User: What surface does this minibinder cover on its target, a polymerase nucleotidyl transferase domain-containing protein from Nitrospirota?

Target: MEVKKTIDIQKLIKICRRHKINFLAIFGSYARGDYSEKSDLDLLIRFSEEVDDEITLLDFVGIEQELSEELQVKVDLLTEDSISPYIKKYIMDDLKVIYNEG

Starting binder: GMSEEDIERWFRNMRLLKEAAKELRASGDADPSSEQYILLEEALQQFKKNGHDILAIDKYVAKALN

In silico complex, binder last:
């Protein structure tokens, strides 16, 4: 009997909270449930105001890489407050919120 | 809005920019004058030149390059 690999949601949450992420949602194929072994895990996030002004591009991609390594899946990370309205509309159709503290 | 092809292109270009940033980070070279940083800035300028709205991309990407 083989069990289909799933995302370790508790590990995802733990890493995101460590980086002061106060909003976390999944979108795309993982949110719809039609992902394959090659699918990226698409995440939409918001950093707390405490750290938001200090996050650099290098910090951001470092978090993306940490998530990918720890979850054993390619993570594609986007932030909520800087995507265009057109991209946001596309994402919101499939959005599955994991937590929102803001 | 954007067509499905425009949306797919946007995601692809964002992934390419993030990959360039990962290479800079992996080099261990935080100097803004480094070759890897210059290559990242050139990648962002190509993104702008292709007509993508820089204000519509992730703000941390925009802050890293001005």
């Amino acid at each position: 009997m083989e069990v289909k690999k799933t995302i370790d949601i508790q590990k995802l949450i733990k890493i995101c909270r460590r980086h002061k992420i106060n909003f976390l949602a999944i979108f795309g194929s993982y949110a719809r449930g039609d992902y394959s072994e090659k699918s990226d895990l698409d995440l939409l996030i918001r950093f707390s105001e405490e750290v938001d002004d200090e996050i650099t591009l290098l910090d951001f991609v470092g978090i993306e890489q940490e998530l990918s390594e720890e979850l054993q899946v390619k993570v594609d990370l986007l932030t909520e407050d800087s995507i265009s309205p057109y991209i946001k509309k596309y994402i919101m159709d499939d959005l599955k919120v994991i937590y929102n503290e803001g | 809005g954007m067509s499905e092809e425009d949306i797919e292109r946007w995601f692809r270009n964002m992934r390419l920019l993030k990959e360039a940033a990962k290479e800079l980070r992996a080099s261990g070279d935080a100097d803004p004058s480094s070759e890897q940083y210059i290559l990242l800035e050139e990648a962002l300028q190509q993104f702008k030149k292709n007509g993508h709205d820089i204000l519509a991309i992730d703000k941390y990407v925009a802050k890293a390059l001005n």

Reply: It covers a largely hydrophobic strip running from target L57, L58, F60 and V61 across L78 to Y86, I87 and Y90, bordered by the acidic E64, D76 and D81. The binder's first helix supplies most of the contacts. All structures and binding outcomes here are computed, with no experiment behind them. Each variant is compared with its parent, the best design so far.

User: What does G51P do to the binder?

Reply: G51 sits in a loop and has no stable contact with the target. The variant ranks higher and becomes the parent. P51 rests against target S84, and the binder shifts, bringing its W10 to target S82 and its Y37 and E41 to target L58 and L57, while its K59 loses a salt bridge to target D52. Proline may stiffen the loop in a shape that suits this placement.

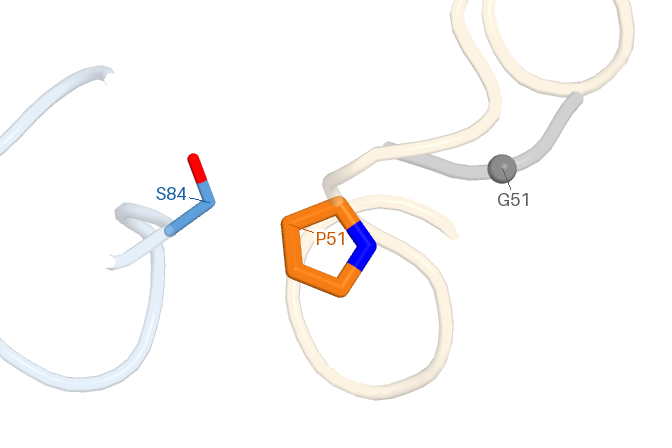
G51P near target S84, with the old binder overlaid on the new pose, the old residue gray, the new one orange and the target's blue. These views use one predicted model apiece and draw its polar contacts as dashes; a bond that most other predictions lack is treated as absent in the text.

User: How about M2L+E41V?

Reply: M2, near the binder's N terminus, lies against target Y86 and I87, while E41 in helix 2 hydrogen-bonds to the backbone of target L57. Predicted affinity is about unchanged, so the parent stays. L2 keeps target Y86 and trades I87 for a backbone hydrogen bond to Y90, and V41 only grazes target L57. Binder R15 gains a salt bridge to target D76, so gains may offset losses.

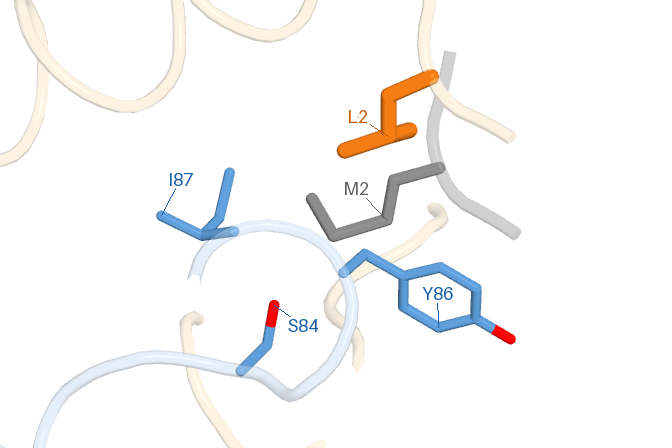
M2L beside target S84, Y86 and I87.

User: And M14F+H52E?

Reply: M14 in helix 1 contacts target L78, and loop residue H52 contacts target Y86. This variant is predicted to bind more tightly, and both mutations carry forward. F14 reaches target F60, L78 and S82, while E52 stays against Y86. Binder R15 also pairs with target D76. The aromatic ring plausibly fills the hydrophobic center better, though neither mutation is tested alone.

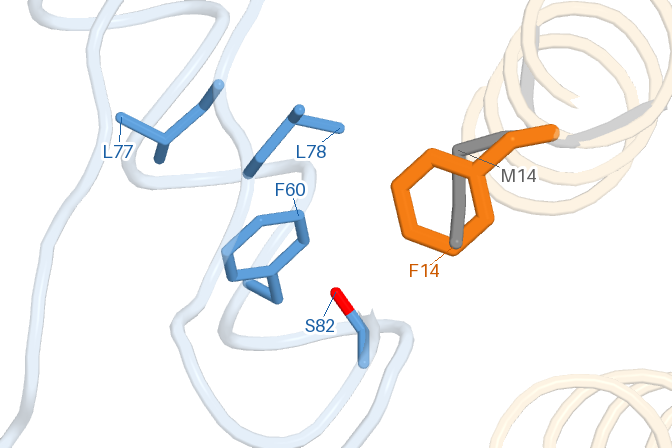
M14F among target F60, L77, L78 and S82.

User: What happens with F11L+Y37H?

Reply: F11 in helix 1 nestles against target L78, I87 and Y90, and Y37 in helix 2 meets target L58. The variant ranks level with the parent and is not kept. H37 still meets target L58, but L11 only brushes L78. The thinner contacts do not explain why the prediction holds steady.

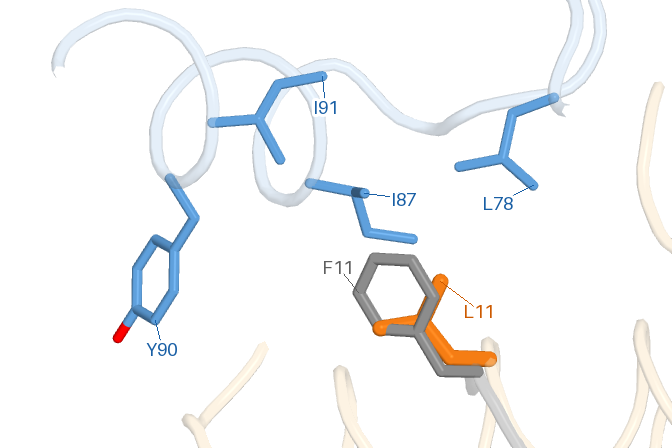
F11L with target L78, I87, Y90 and I91.

User: What about L40I?

Reply: L40 in helix 2 only skims target L57. The predicted effect is neutral, and the parent remains. I40 makes the same marginal contact, with some rearrangement around binder F11 and F14. This peripheral position seems to accept either aliphatic shape.

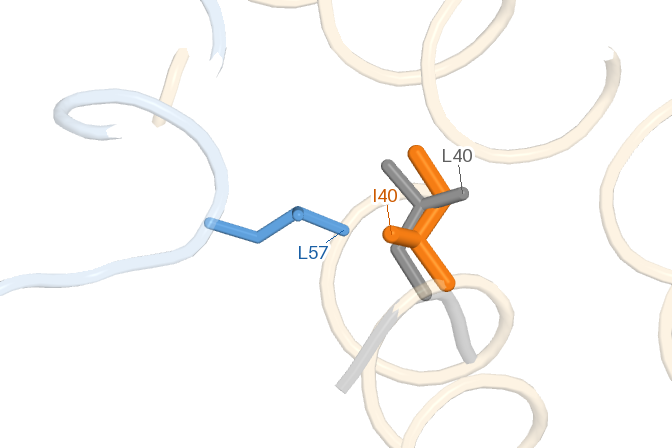
L40I next to target L57.

User: How does K18H+E52W fare?

Reply: K18 in helix 1 lies along target F60, V61 and E64, forms salt bridges with E64 and D76, and hydrogen-bonds to the L77 backbone. Binder E52 touches target Y86. The variant scores far below the parent. H18 still touches target F60 and hydrogen-bonds to E64, but both salt bridges and the backbone bond disappear, and W52 finds no lasting partner. A shorter, mostly neutral histidine probably cannot span the two acids, although W52 may share the blame.

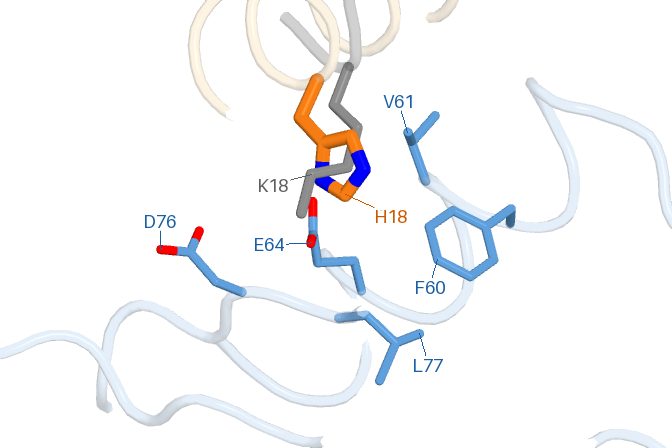
K18H with target F60, V61, E64, D76 and L77.

User: What does K48H do?

Reply: K48 in helix 2 leans on target D81 and forms a salt bridge with it. Predicted affinity hardly moves, so lysine stays. H48 contacts target D81 and S82 and hydrogen-bonds to the D81 backbone, which may compensate for the missing charge pair.

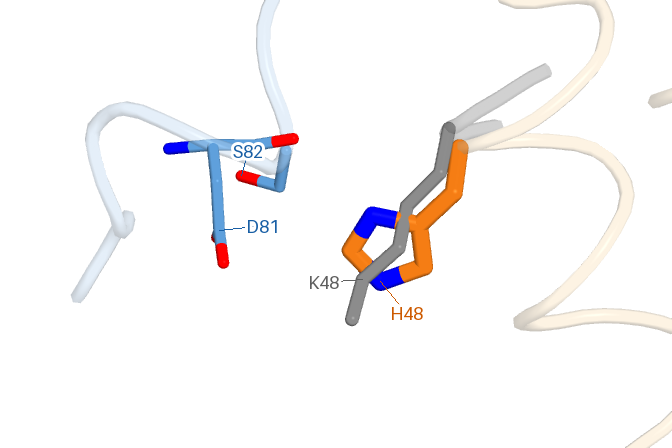
K48H beside target D81 and S82.

User: And A21G+L24I?

Reply: Both lie in helix 1, A21 against target L57 and V61, and L24 against target L58. The variant scores about the same as the parent, which is retained. I24 preserves its contact, while G21 only grazes target L57, L58 and V61. Binder L40 settles closer to target L57, perhaps making up for the lost methyl group.

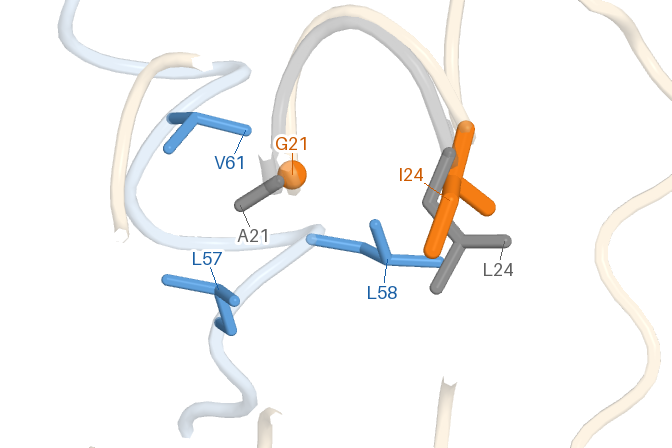
A21G+L24I facing target L57, L58 and V61.

User: What comes of F11I+K18I?

Reply: In the parent, F11 covers target L78, I87 and Y90, and K18 links target E64, D76 and the L77 backbone. Predicted affinity decreases sharply. I11 just reaches target Y90, and I18 keeps hydrophobic contact with target F60 and V61 but none of the polar bonds. Binder E19 also ends up near the like-charged target E64. Removing the positive charge from this acidic site is a likely cause, though both mutations could contribute.

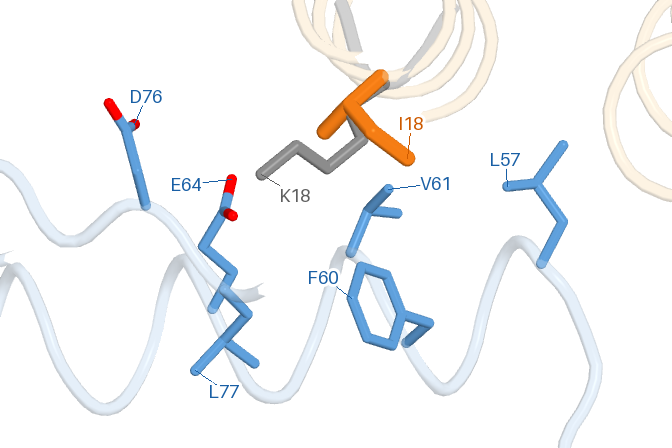
K18I with target L57, F60, V61, E64, D76 and L77.

User: How about M2I+E41A?

Reply: M2 rests on target Y86 and I87, and E41 bonds to the backbone of target L57. The predicted effect is negative. I2 retains only target Y86, A41 has no stable contact, and binder K48 loses its salt bridge to target D81. Unlike in M2L+E41V, position 2 gains no hydrogen bond, which may leave the losses uncompensated.

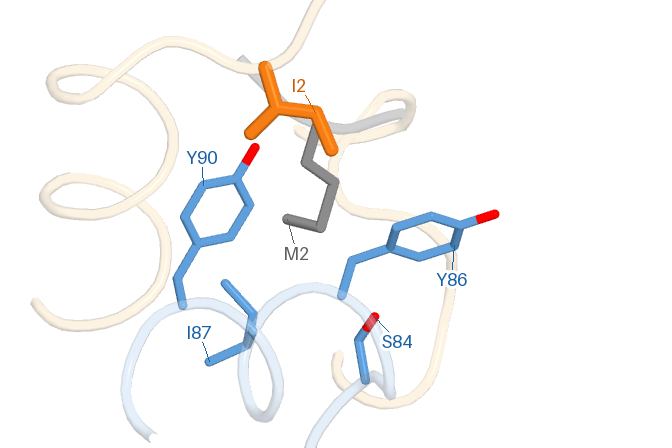
M2I near target S84, Y86, I87 and Y90.

User: What about R15M+L40P?

Reply: R15 in helix 1 forms a salt bridge with target D76, and L40 lightly touches target L57. The variant ranks far lower. No reliable binding arrangement is predicted, so its contacts cannot be read. Proline lacks the backbone NH that a helix needs and may distort helix 2, while methionine removes a charge pair, but their effects cannot be separated.

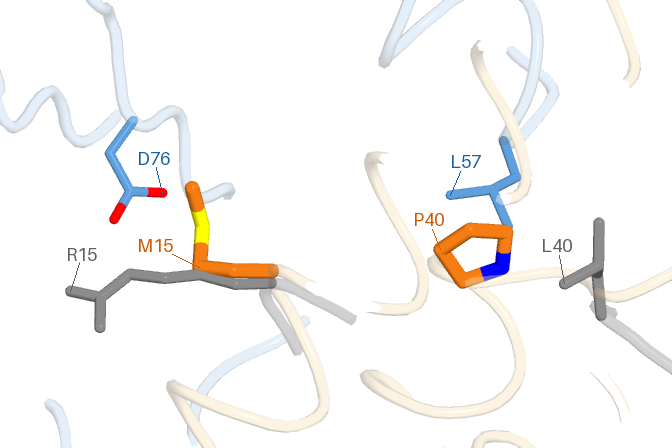
R15M+L40P overlaid on the parent's pose, with target L57 and D76.

User: What does E52D change?

Reply: Binder E52 sits in the loop against target Y86. The variant ranks alongside the parent, so glutamate stays. The aspartate keeps that contact and adds a hydrogen bond to target S84. Such a bond may gain little because it replaces bonds to water.

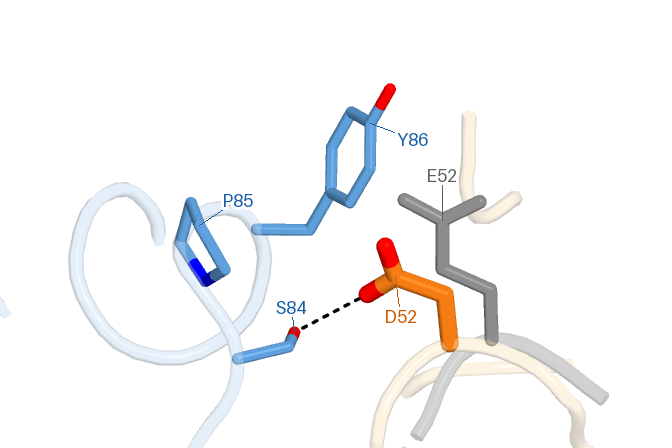
E52D beside target S84, P85 and Y86.

User: And R15N+A21F?

Reply: R15 pairs with target D76, and A21 fits against target L57 and V61. This variant is predicted to bind much more weakly. N15 scarcely reaches target D76, and although F21 contacts target L57, L58 and V61, binder F14, E41 and K48 each lose an interaction. The large ring may wedge the surfaces apart, and the missing R15 salt bridge could add to the cost.

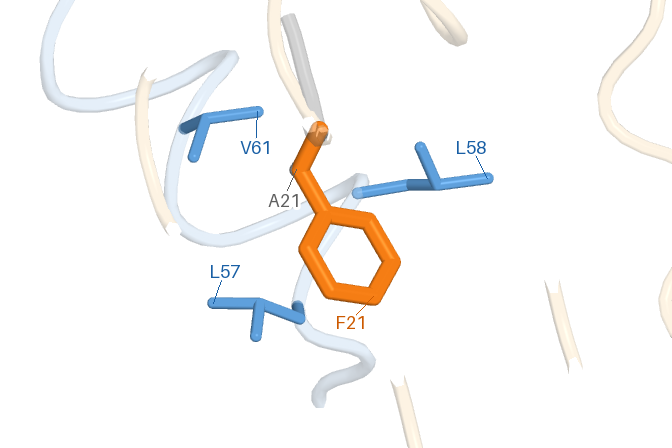
A21F facing target L57, L58 and V61.

User: How does K18R fare?

Reply: K18 crosses target F60 and V61 to engage E64, D76 and the L77 backbone. The variant scores below the parent. R18 keeps both salt bridges but loses the backbone hydrogen bond, and binder F14 comes away from target F60 and S82. Charge alone therefore seems insufficient, and lysine's compact tip probably fits better than arginine's broad one.

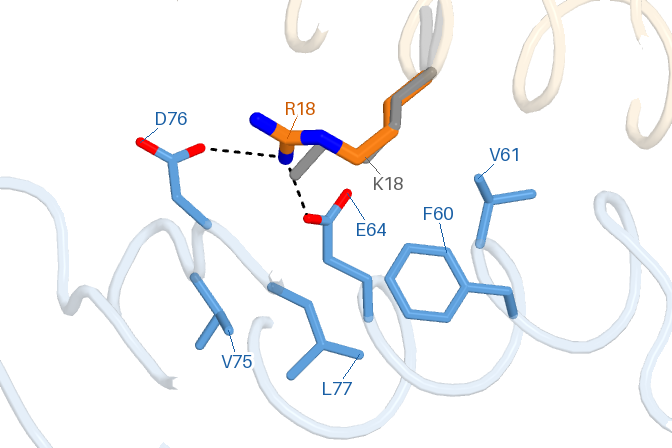
K18R with target F60, V61, E64, V75, D76 and L77.

User: What happens with F11V?

Reply: F11 lies against target L78, I87 and Y90. Predicted affinity decreases. V11 makes no persistent contact, and the other contacts are unchanged. Valine is probably too short for this patch and less suited to a helix than leucine, which is tolerated in F11L+Y37H.

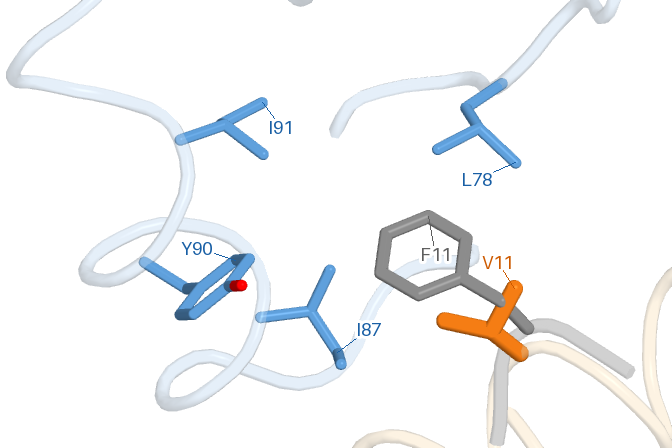
F11V with target L78, I87, Y90 and I91.

User: What about G1A+F47H?

Reply: The terminal G1 brushes target Y86, and F47 in helix 2 brushes target S82. The variant ranks lower. A1 keeps its faint contact and H47 has none, while binder F14 and L24 lose contacts and F11, R15 and K48 gain some. These mixed changes offer no clear explanation.

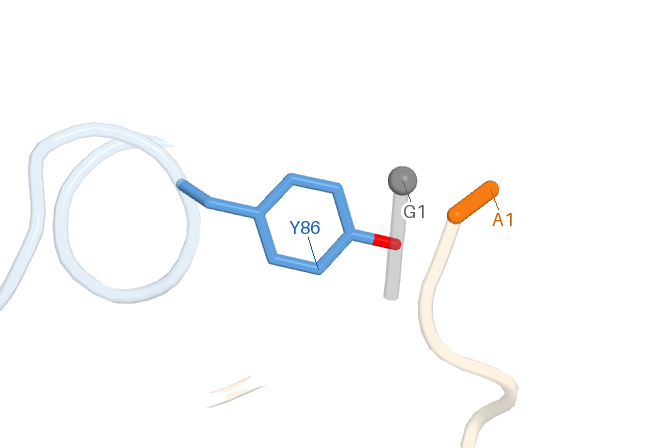
G1A next to target Y86.

User: And D29N+L44W?

Reply: D29 is a loop residue with no regular target contact, and L44 in helix 2 touches target L57. Predicted affinity increases, and the variant becomes the parent. N29 still has no stable contact, whereas W44 spans target L57 and F60, and binder E41 now also touches target T56. Broader hydrophobic coverage by tryptophan is a plausible reason, although the pairing leaves each mutation's share unresolved.

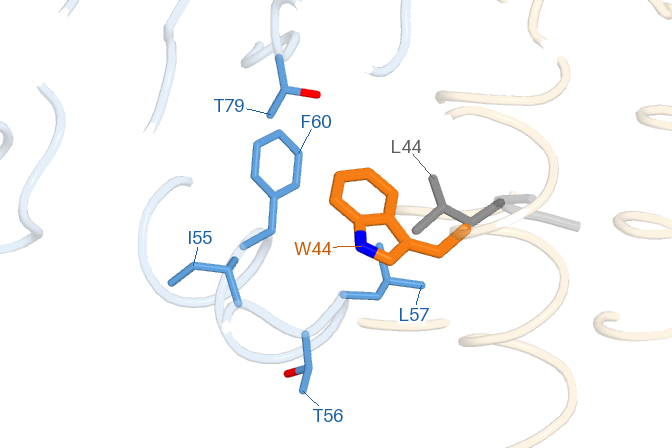
L44W among target I55, T56, L57, F60 and T79.

User: Which design is best overall?

Reply: The one carrying M14F+D29N+L44W+G51P+H52E ranks far higher than the start, and its interface is predicted with confidence.

Final binder: GMSEEDIERWFRNFRLLKEAAKELRASGNADPSSEQYILLEEAWQQFKKNPEDILAIDKYVAKALN

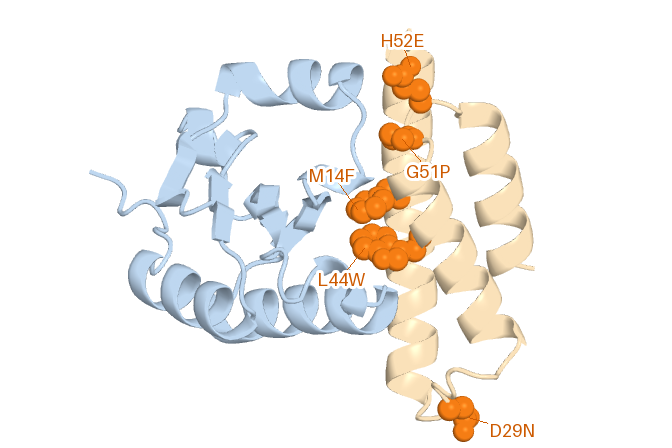
The final complex, with the target pale blue, the binder pale orange and side chains that differ from the start as orange spheres.

User: What does this target want from a binder?

Reply: The predictions favor large hydrophobic side chains along the target's nonpolar strip: binder W10 and F11 over target L78 and I87, binder F14 between target F60 and L78, and binder W44 over target L57 and F60. F14 and W44 each arrive with a second mutation, so their individual value is inferred.

At the acidic edge, they favor lysine at binder position 18, which reaches target E64, D76 and the L77 backbone together. Proline is favored at binder position 51, beside target S84, and either acidic residue serves at 52. Position 21 appears to suit a small side chain, while 40 and 48 tolerate isoleucine and histidine, respectively.

The predictions argue against replacing binder K18, even with arginine, or shrinking F11 to valine. With less certainty, because the evidence comes from paired mutations, they also disfavor bulk at 21, proline within helix 2 and the loss of R15.